# A nanobody against an IrrE N-terminal-like domain

A phenylalanine stands near the end of a helix in the target, an IrrE N-terminal-like domain-containing protein, and offers its aromatic ring to a nanobody. All structures and binding effects described here are predicted by computation, and none is measured.

Target sequence: MNDCIEYLVNLAFTRGISSVLTKELSPDTPSCANAKRRMVVINMNWNHQEEIPFTIAHEIAHILNKDNGVRYYSSNTVRTKTEAAANQTAMDLLLDYCNAYDIPVSNSVAFCEQFGIPTELEYIACLKIKRILTS

Starting nanobody: QLQLVESGGGLVQAGGSMRLSCAASGSIEDYAMGWHRQAPGKQRELVAAIKGGVTRFDDSVKGRFTISRDNTKNTVYLQMNSLKVEDTAVYYCARFEGVDLKKPTYWGQGTQVTVSS

A model of the two together, with the target as the first chain:
Amino acid sequence: MNDCIEYLVNLAFTRGISSVLTKELSPDTPSCANAKRRMVVINMNWNHQEEIPFTIAHEIAHILNKDNGVRYYSSNTVRTKTEAAANQTAMDLLLDYCNAYDIPVSNSVAFCEQFGIPTELEYIACLKIKRILTS
Amino acid sequence: QLQLVESGGGLVQAGGSMRLSCAASGSIEDYAMGWHRQAPGKQRELVAAIKGGVTRFDDSVKGRFTISRDNTKNTVYLQMNSLKVEDTAVYYCARFEGVDLKKPTYWGQGTQVTVSS
Repeated sequence: MNDCIEYLVNLAFTRGISSVLTKELSPDTPSCANAKRRMVVINMNWNHQEEIPFTIAHEIAHILNKDNGVRYYSSNTVRTKTEAAANQTAMDLLLDYCNAYDIPVSNSVAFCEQFGIPTELEYIACLKIKRILTS
Repeated sequence: QLQLVESGGGLVQAGGSMRLSCAASGSIEDYAMGWHRQAPGKQRELVAAIKGGVTRFDDSVKGRFTISRDNTKNTVYLQMNSLKVEDTAVYYCARFEGVDLKKPTYWGQGTQVTVSS
């Protein structure tokens, strides 16, 4: 098991989150989180294996954000904000992994490539890395 | 300081069952709890862990062992069924306060489990 994936699964466990990593889903089936059941289901048969570290962090983030009192209103705008919040938390989890394992983080492009973070989120990664480097 | 005291170990024939108990001197409710074991000449390895309602097991014991907890008694249980000679080891109760389940924060003195053929 990849060290980052193992770290994220262990983190989820320590927060009482069940992780199901399965190769039995179709390559097109997205991973998901269920906050009521405190469960993430990760498609390890996903077409784009490089995306799996960020995907795990993102699904865990949905549950962690609910623990922190993120409220949902019934609208499409709330759904977009929920996804954006999960992306923010997921990057923080990956940066925490890097810090815990003394992995240097100085380049937002390399960071996003290493963990499968979508390129449209690179700007956010850059801001977070800059904050770490100036602290 | 937290103390963990294991009990229930002993000698059992292969195919048999045994239940280990771990009494904690303080609250266990908010922590991951579990069991490591160390066979002769081998390194200590995680056997099982529980946090809330979520459990984890080493592949070698899946389907044969179950883990449970009683938060009101600050006690963790390991039910071991279909025991094999390979399960012979000293079993240590553990409390985990970090993400690394290979390095528990507290562990007990251990209880010997011996499985004879």

Numbering runs sequentially along each chain and follows no antibody convention. The phenylalanine is target F13, initially surrounded by binder A49, K51, V54 and R56 from CDR2 and L101 from CDR3. Binder V99 lies along the same helix, against target Y7, N10 and L11. Each variant is made from, and compared with, the baseline, meaning the best design so far.

## E97T and V99G

Binder E97 has no steady contact, whereas V99 packs against the helix and hydrogen-bonds through its backbone to target N10. With threonine and glycine in their places, the variant scores far above the start and becomes the baseline.

T97 gains a backbone hydrogen bond to target R15, while G99 only grazes the helix. Binder A32 now meets target T14, binder K51 reaches target R15 and G16, and binder V54 leaves target G16, I17 and S18. Glycine's small size and flexibility may let the nanobody settle differently, although neither substitution is tested alone.

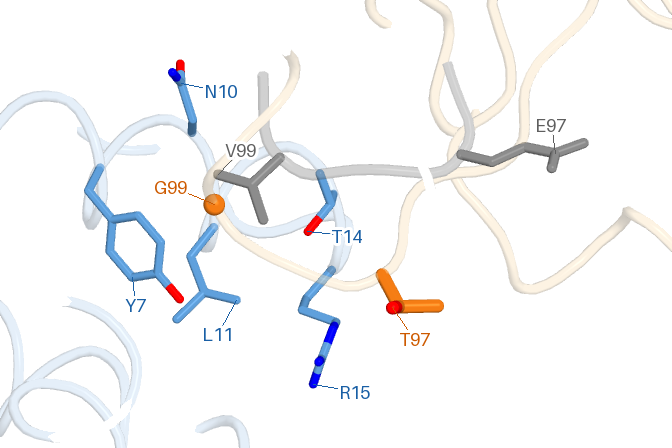
V99G and E97T, with old side chains gray, new ones orange, and target Y7, N10, L11, T14 and R15 blue. The close-ups each come from a single predicted structure, whose polar contacts are dashed; the text goes by what most predictions agree on, which may be fewer bonds.

## T97S and G99N

Serine replaces binder T97, bonded to target R15, and asparagine replaces G99, which skims target Y7, N10 and L11. The calculation strongly disfavors the pair. No reliable binding geometry emerges, so the cause is uncertain, but asparagine may crowd the helix.

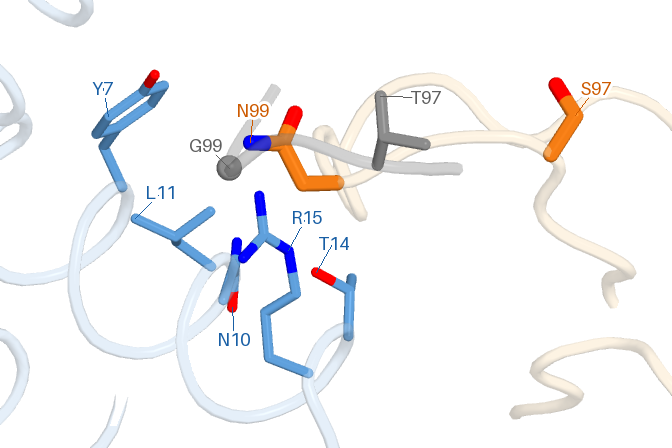
G99N and T97S beside target Y7, N10, L11, T14 and R15.

## K51D, G98V, G99Q and D100W

Binder K51 spans target F13 to G16, G98 makes a backbone hydrogen bond to target T14, and G99 and D100 lie by target Y7. This variant comes out far behind in the prediction. Its placement is unresolved; the charge reversal and the bulkier CDR3 are both plausible causes.

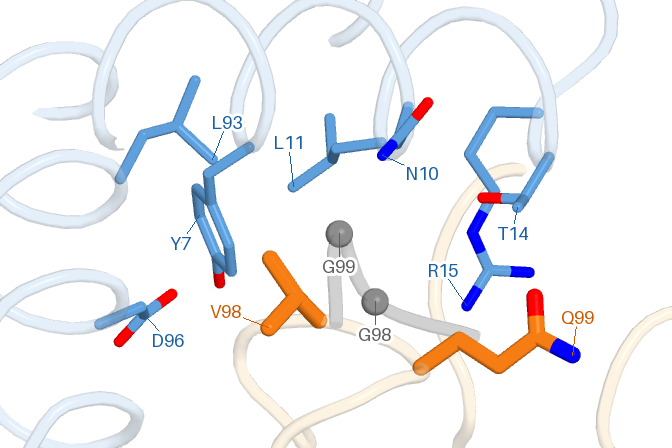
G98V and G99Q near target Y7, N10, L11, T14 and R15.

## G99R and L101Y

Larger side chains replace binder G99, beside the helix, and L101, which rests on target N10. The result is a much poorer predicted binder, with no dependable fit. The loop may lack room for them.

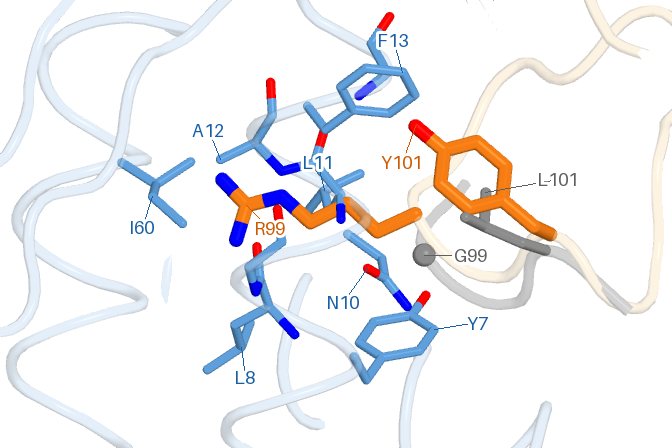
G99R and L101Y overlaid on the baseline pose, near target Y7, N10, L11 and F13.

## R56K and F96R

Binder R56 hydrogen-bonds to target N10 and lies against F13, while binder F96 brushes target T14. Replacing both is expected to reduce affinity sharply, and the complex becomes uncertain. Lysine keeps the charge but lacks arginine's flat guanidinium group, which can suit an amide and a ring at once. Losing the aromatic residue at 96 could also matter.

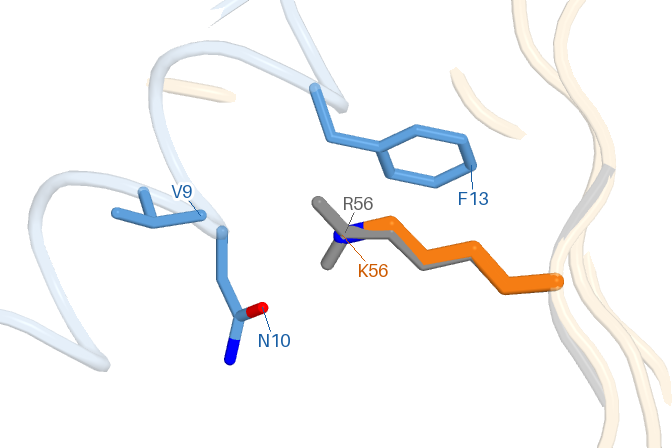
R56K overlaid on the baseline pose, with target V9, N10 and F13.

## R56M and G99V

Methionine replaces binder R56, the partner of target N10 and F13, and valine returns at G99 beside the helix. The variant scores far below the baseline and cannot be placed reliably. Methionine cannot donate arginine's hydrogen bond, which may explain part of the loss.

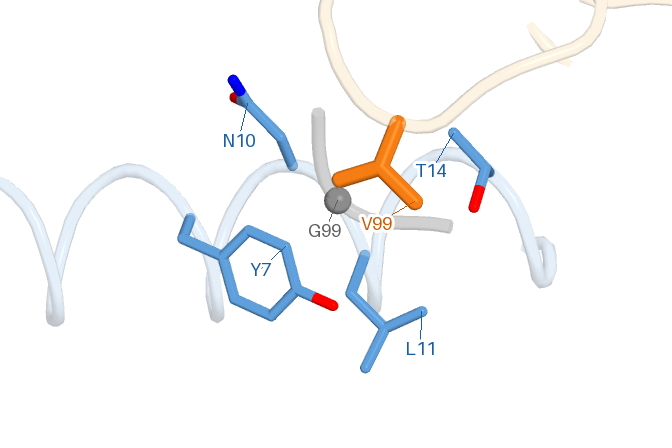
G99V facing target Y7, N10, L11 and T14.

## A32T, R56M, T97D and G99V

The preceding pair is joined by substitutions at binder A32, which touches target T14, and T97, bonded to target R15. The prediction puts this combination far behind. No credible complex forms, so the added polar groups evidently do not compensate.

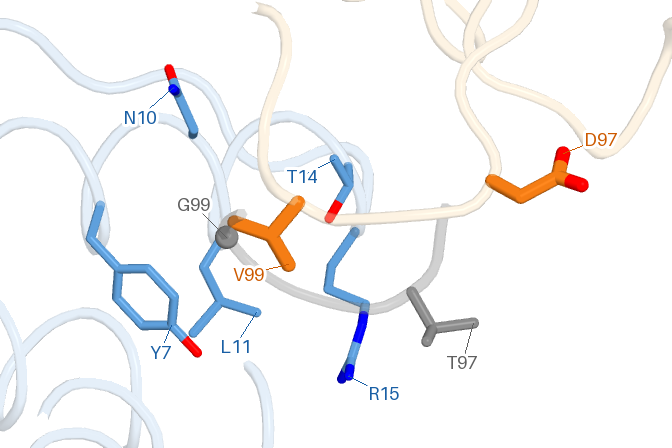
G99V and T97D with target Y7, N10, L11, T14 and R15.

## A32I, R56L, F96Y and L101V

Binder A32 and F96 sit by target T14, while R56 and L101 both meet target N10. This set is heavily disfavored by the calculation, and its contacts are undetermined. Leucine lacks arginine's polar tip, and isoleucine may overfill the space alanine occupies.

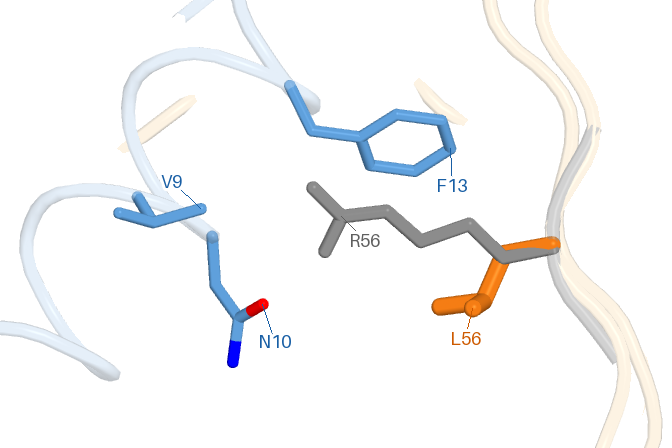
R56L superimposed on the baseline pose, beside target V9, N10 and F13.

## K51V, T97D, G99L and D100E

Binder K51 and T97 engage the helix end around target R15, and G99 and D100 adjoin target Y7. Predicted affinity falls steeply. No trustworthy structure shows why, though valine lacks lysine's reach and leucine adds bulk close to the helix.

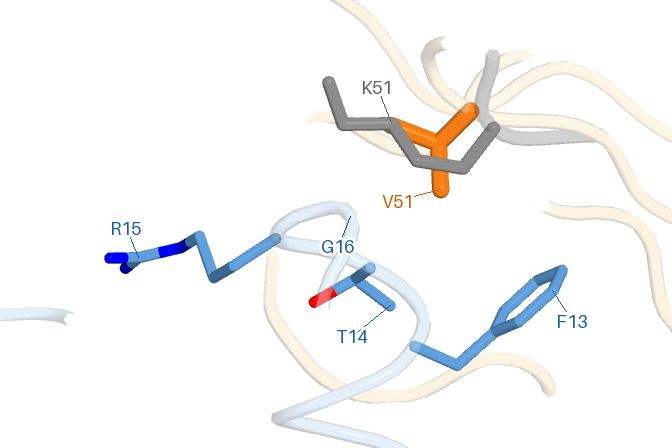
K51V beside target F13, T14, R15 and G16.

## V54A and G99V

Binder V54, against target F13, shrinks, while G99, in light contact with the helix, grows. The variant ends far behind in the prediction, without a settled orientation. Valine fits at 99 in the starting design, but may not suit the arrangement adopted with T97. Thinner cover over target F13 is another possibility.

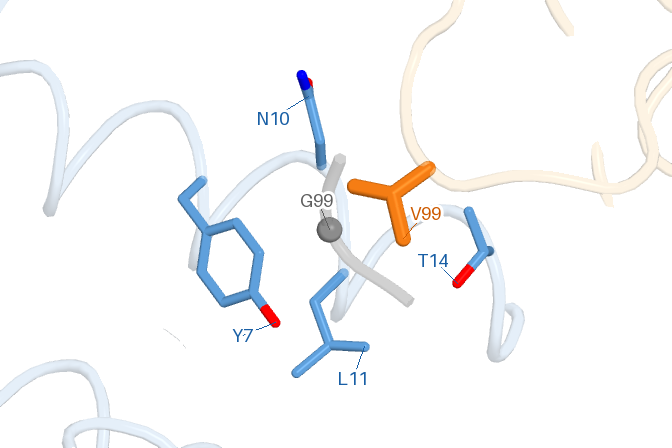
G99V alongside target Y7, N10, L11 and T14.

## G99V and D100N

Here valine at 99 accompanies a neutral amide in place of binder D100, which leans on target Y7. The pair scores far below the baseline and yields no convincing interface. Asparagine is close to aspartate in shape, so valine is the likelier cause, though the lost charge could contribute.

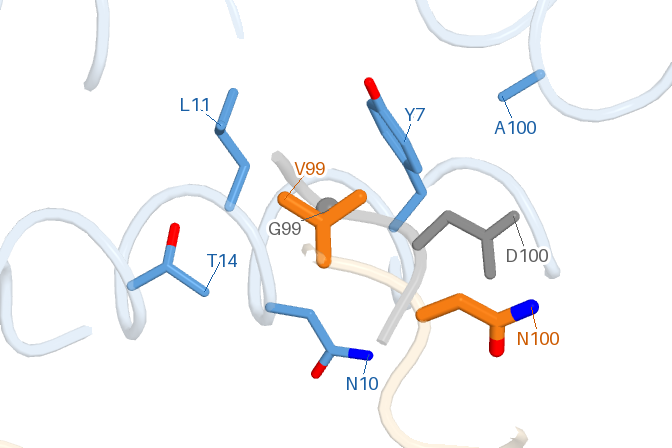
G99V and D100N near target Y7, N10, L11, T14 and A100.

## K51D, G98S, D100F and L101I

Binder K51 and G98 both contact target T14, while D100 and L101 rest on target Y7 and N10, respectively. These substitutions make a far poorer predicted binder, whose position is unclear. Keeping G99 is therefore not enough, and a short acid at 51 may forfeit lysine's packing across the helix end.

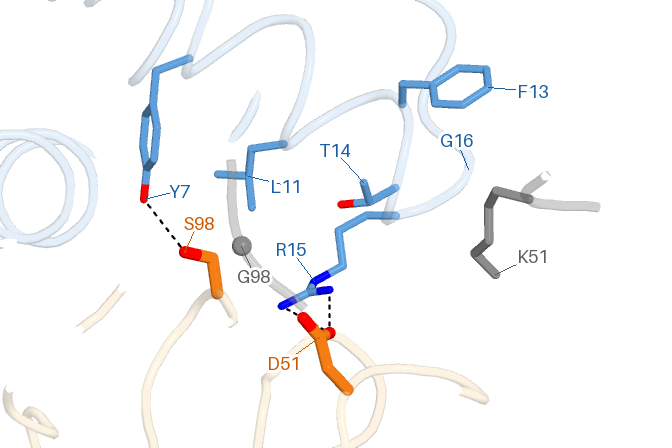
G98S and K51D with target Y7, L11, F13, T14, R15 and G16.

## G52D, G53D, G98D and D100N

Binder G52 and G53 have no steady contacts, G98 bonds through its backbone to target T14, and D100 touches target Y7. The calculation favors this variant, and all four substitutions pass into the baseline.

D98 exchanges the backbone bond for packing against target Y7, which binder N100 also touches. Binder D52 just reaches target G16, and D53 has no lasting partner. Extra contact with the tyrosine, or stiffer loops with fewer glycines, may help, but no single substitution can take the credit.

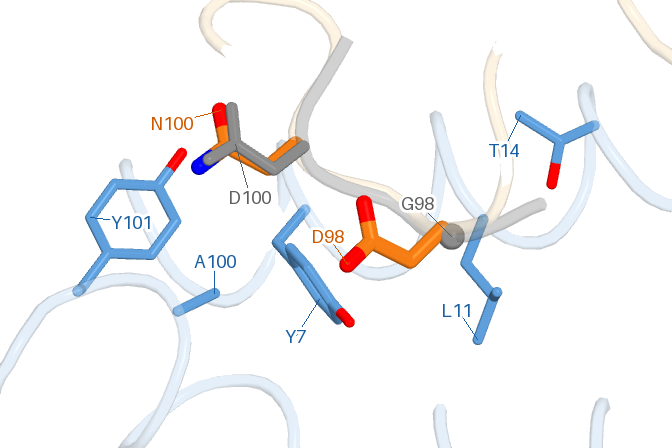
G98D and D100N beside target Y7, L11, T14, A100 and Y101.

## D98A and N100L

Binder D98 and N100, both against target Y7, become nonpolar. The change is expected to reduce affinity greatly, and it leaves the binding mode undefined. Polar groups may better suit a partly exposed tyrosine, where they can stay hydrated.

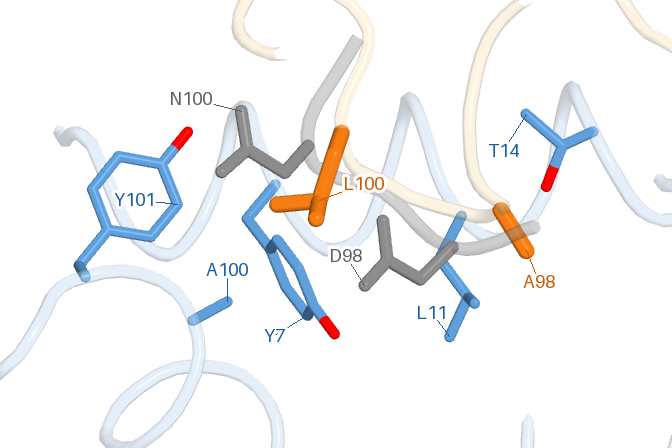
D98A and N100L near target Y7, L11, T14, A100 and Y101.

## I50V, R56V, G99S and N100L

Binder I50 grazes target F13, R56 bonds to target N10, and G99 and N100 border target Y7. The variant scores far lower, with no secure placement. Losing arginine's hydrogen bond is one possible cause among several.

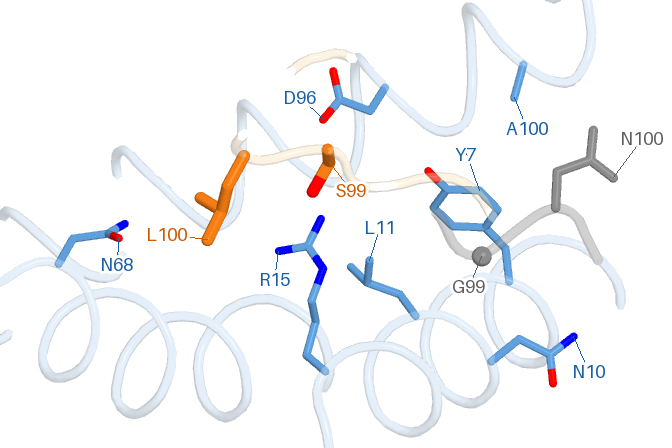
N100L and G99S overlaid on the baseline pose, near target Y7, N10, L11 and R15.

## I50V, R56K, D98E and N100E

Binder I50 and R56, by target F13, change conservatively, while glutamates replace D98 and N100 at target Y7. The set is strongly disfavored by the calculation.

Binder E98 forms a salt bridge with target R15 and packs against L11, and binder G99 gains a backbone bond to target T14. Binder V54 and L101 add contacts with target G16 and F13, respectively. However, both glutamates leave target Y7, binder K56 keeps target F13 but loses the bond to N10, and binder T97 loses its bond to target R15. The new contacts apparently do not repay these losses.

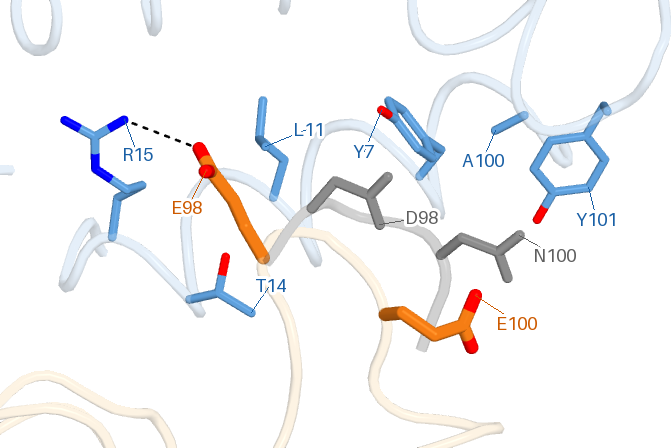
D98E and N100E with target Y7, L11, T14 and R15.

## F96Y, T97D, N100M and L101H

Binder F96, T97, N100 and L101 touch target T14, R15, Y7 and N10, respectively, the first only lightly. The variant comes out far behind in the prediction. It has no reliable contacts to explain the loss.

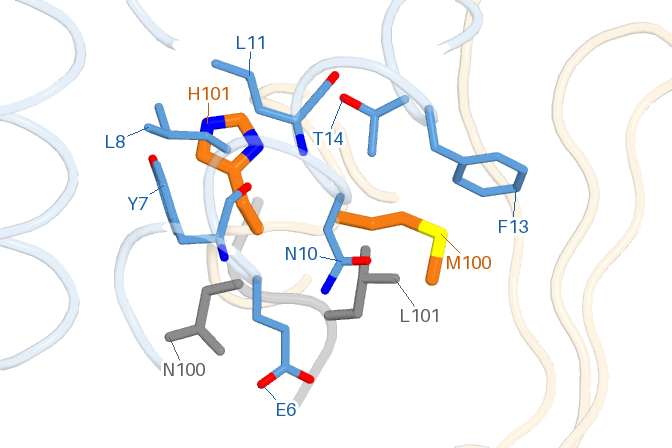
N100M and L101H overlaid on the baseline pose, near target Y7, N10, L11 and F13.

## The resulting design and its interface

The best design carries G52D, G53D, E97T, G98D, V99G and D100N. It scores far above the start, and its interface is predicted with confidence.

Final nanobody: QLQLVESGGGLVQAGGSMRLSCAASGSIEDYAMGWHRQAPGKQRELVAAIKDDVTRFDDSVKGRFTISRDNTKNTVYLQMNSLKVEDTAVYYCARFTDGNLKKPTYWGQGTQVTVSS

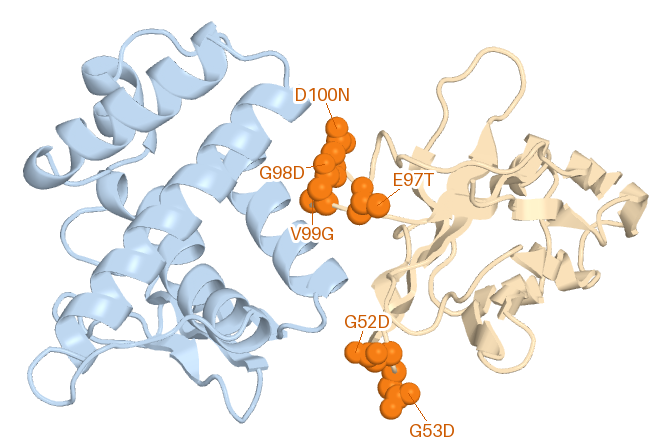
The final complex, with the target pale blue, the binder pale orange and side chains that differ from the start as orange spheres.

The predictions favor a binder that surrounds target F13 with small nonpolar residues at 49 and 54 and the long side chains of K51 and R56. Binder K51 continues across the helix end, R56 hydrogen-bonds to target N10, L101 packs beside that bond, and a small A32 meets target T14. In CDR3, they favor threonine at 97 with a backbone bond to target R15, glycine at 99, and short polar residues at 98 and 100 against target Y7.

They disfavor every tested combination that replaces binder K51, R56 or L101, restores a side chain at 99, or puts a large hydrophobic residue at 100. Because substitutions always come in groups, these preferences are inferences. On this helix, the predictions appear to favor keeping the existing hydrogen bonds and tyrosine contacts over trading them for a salt bridge.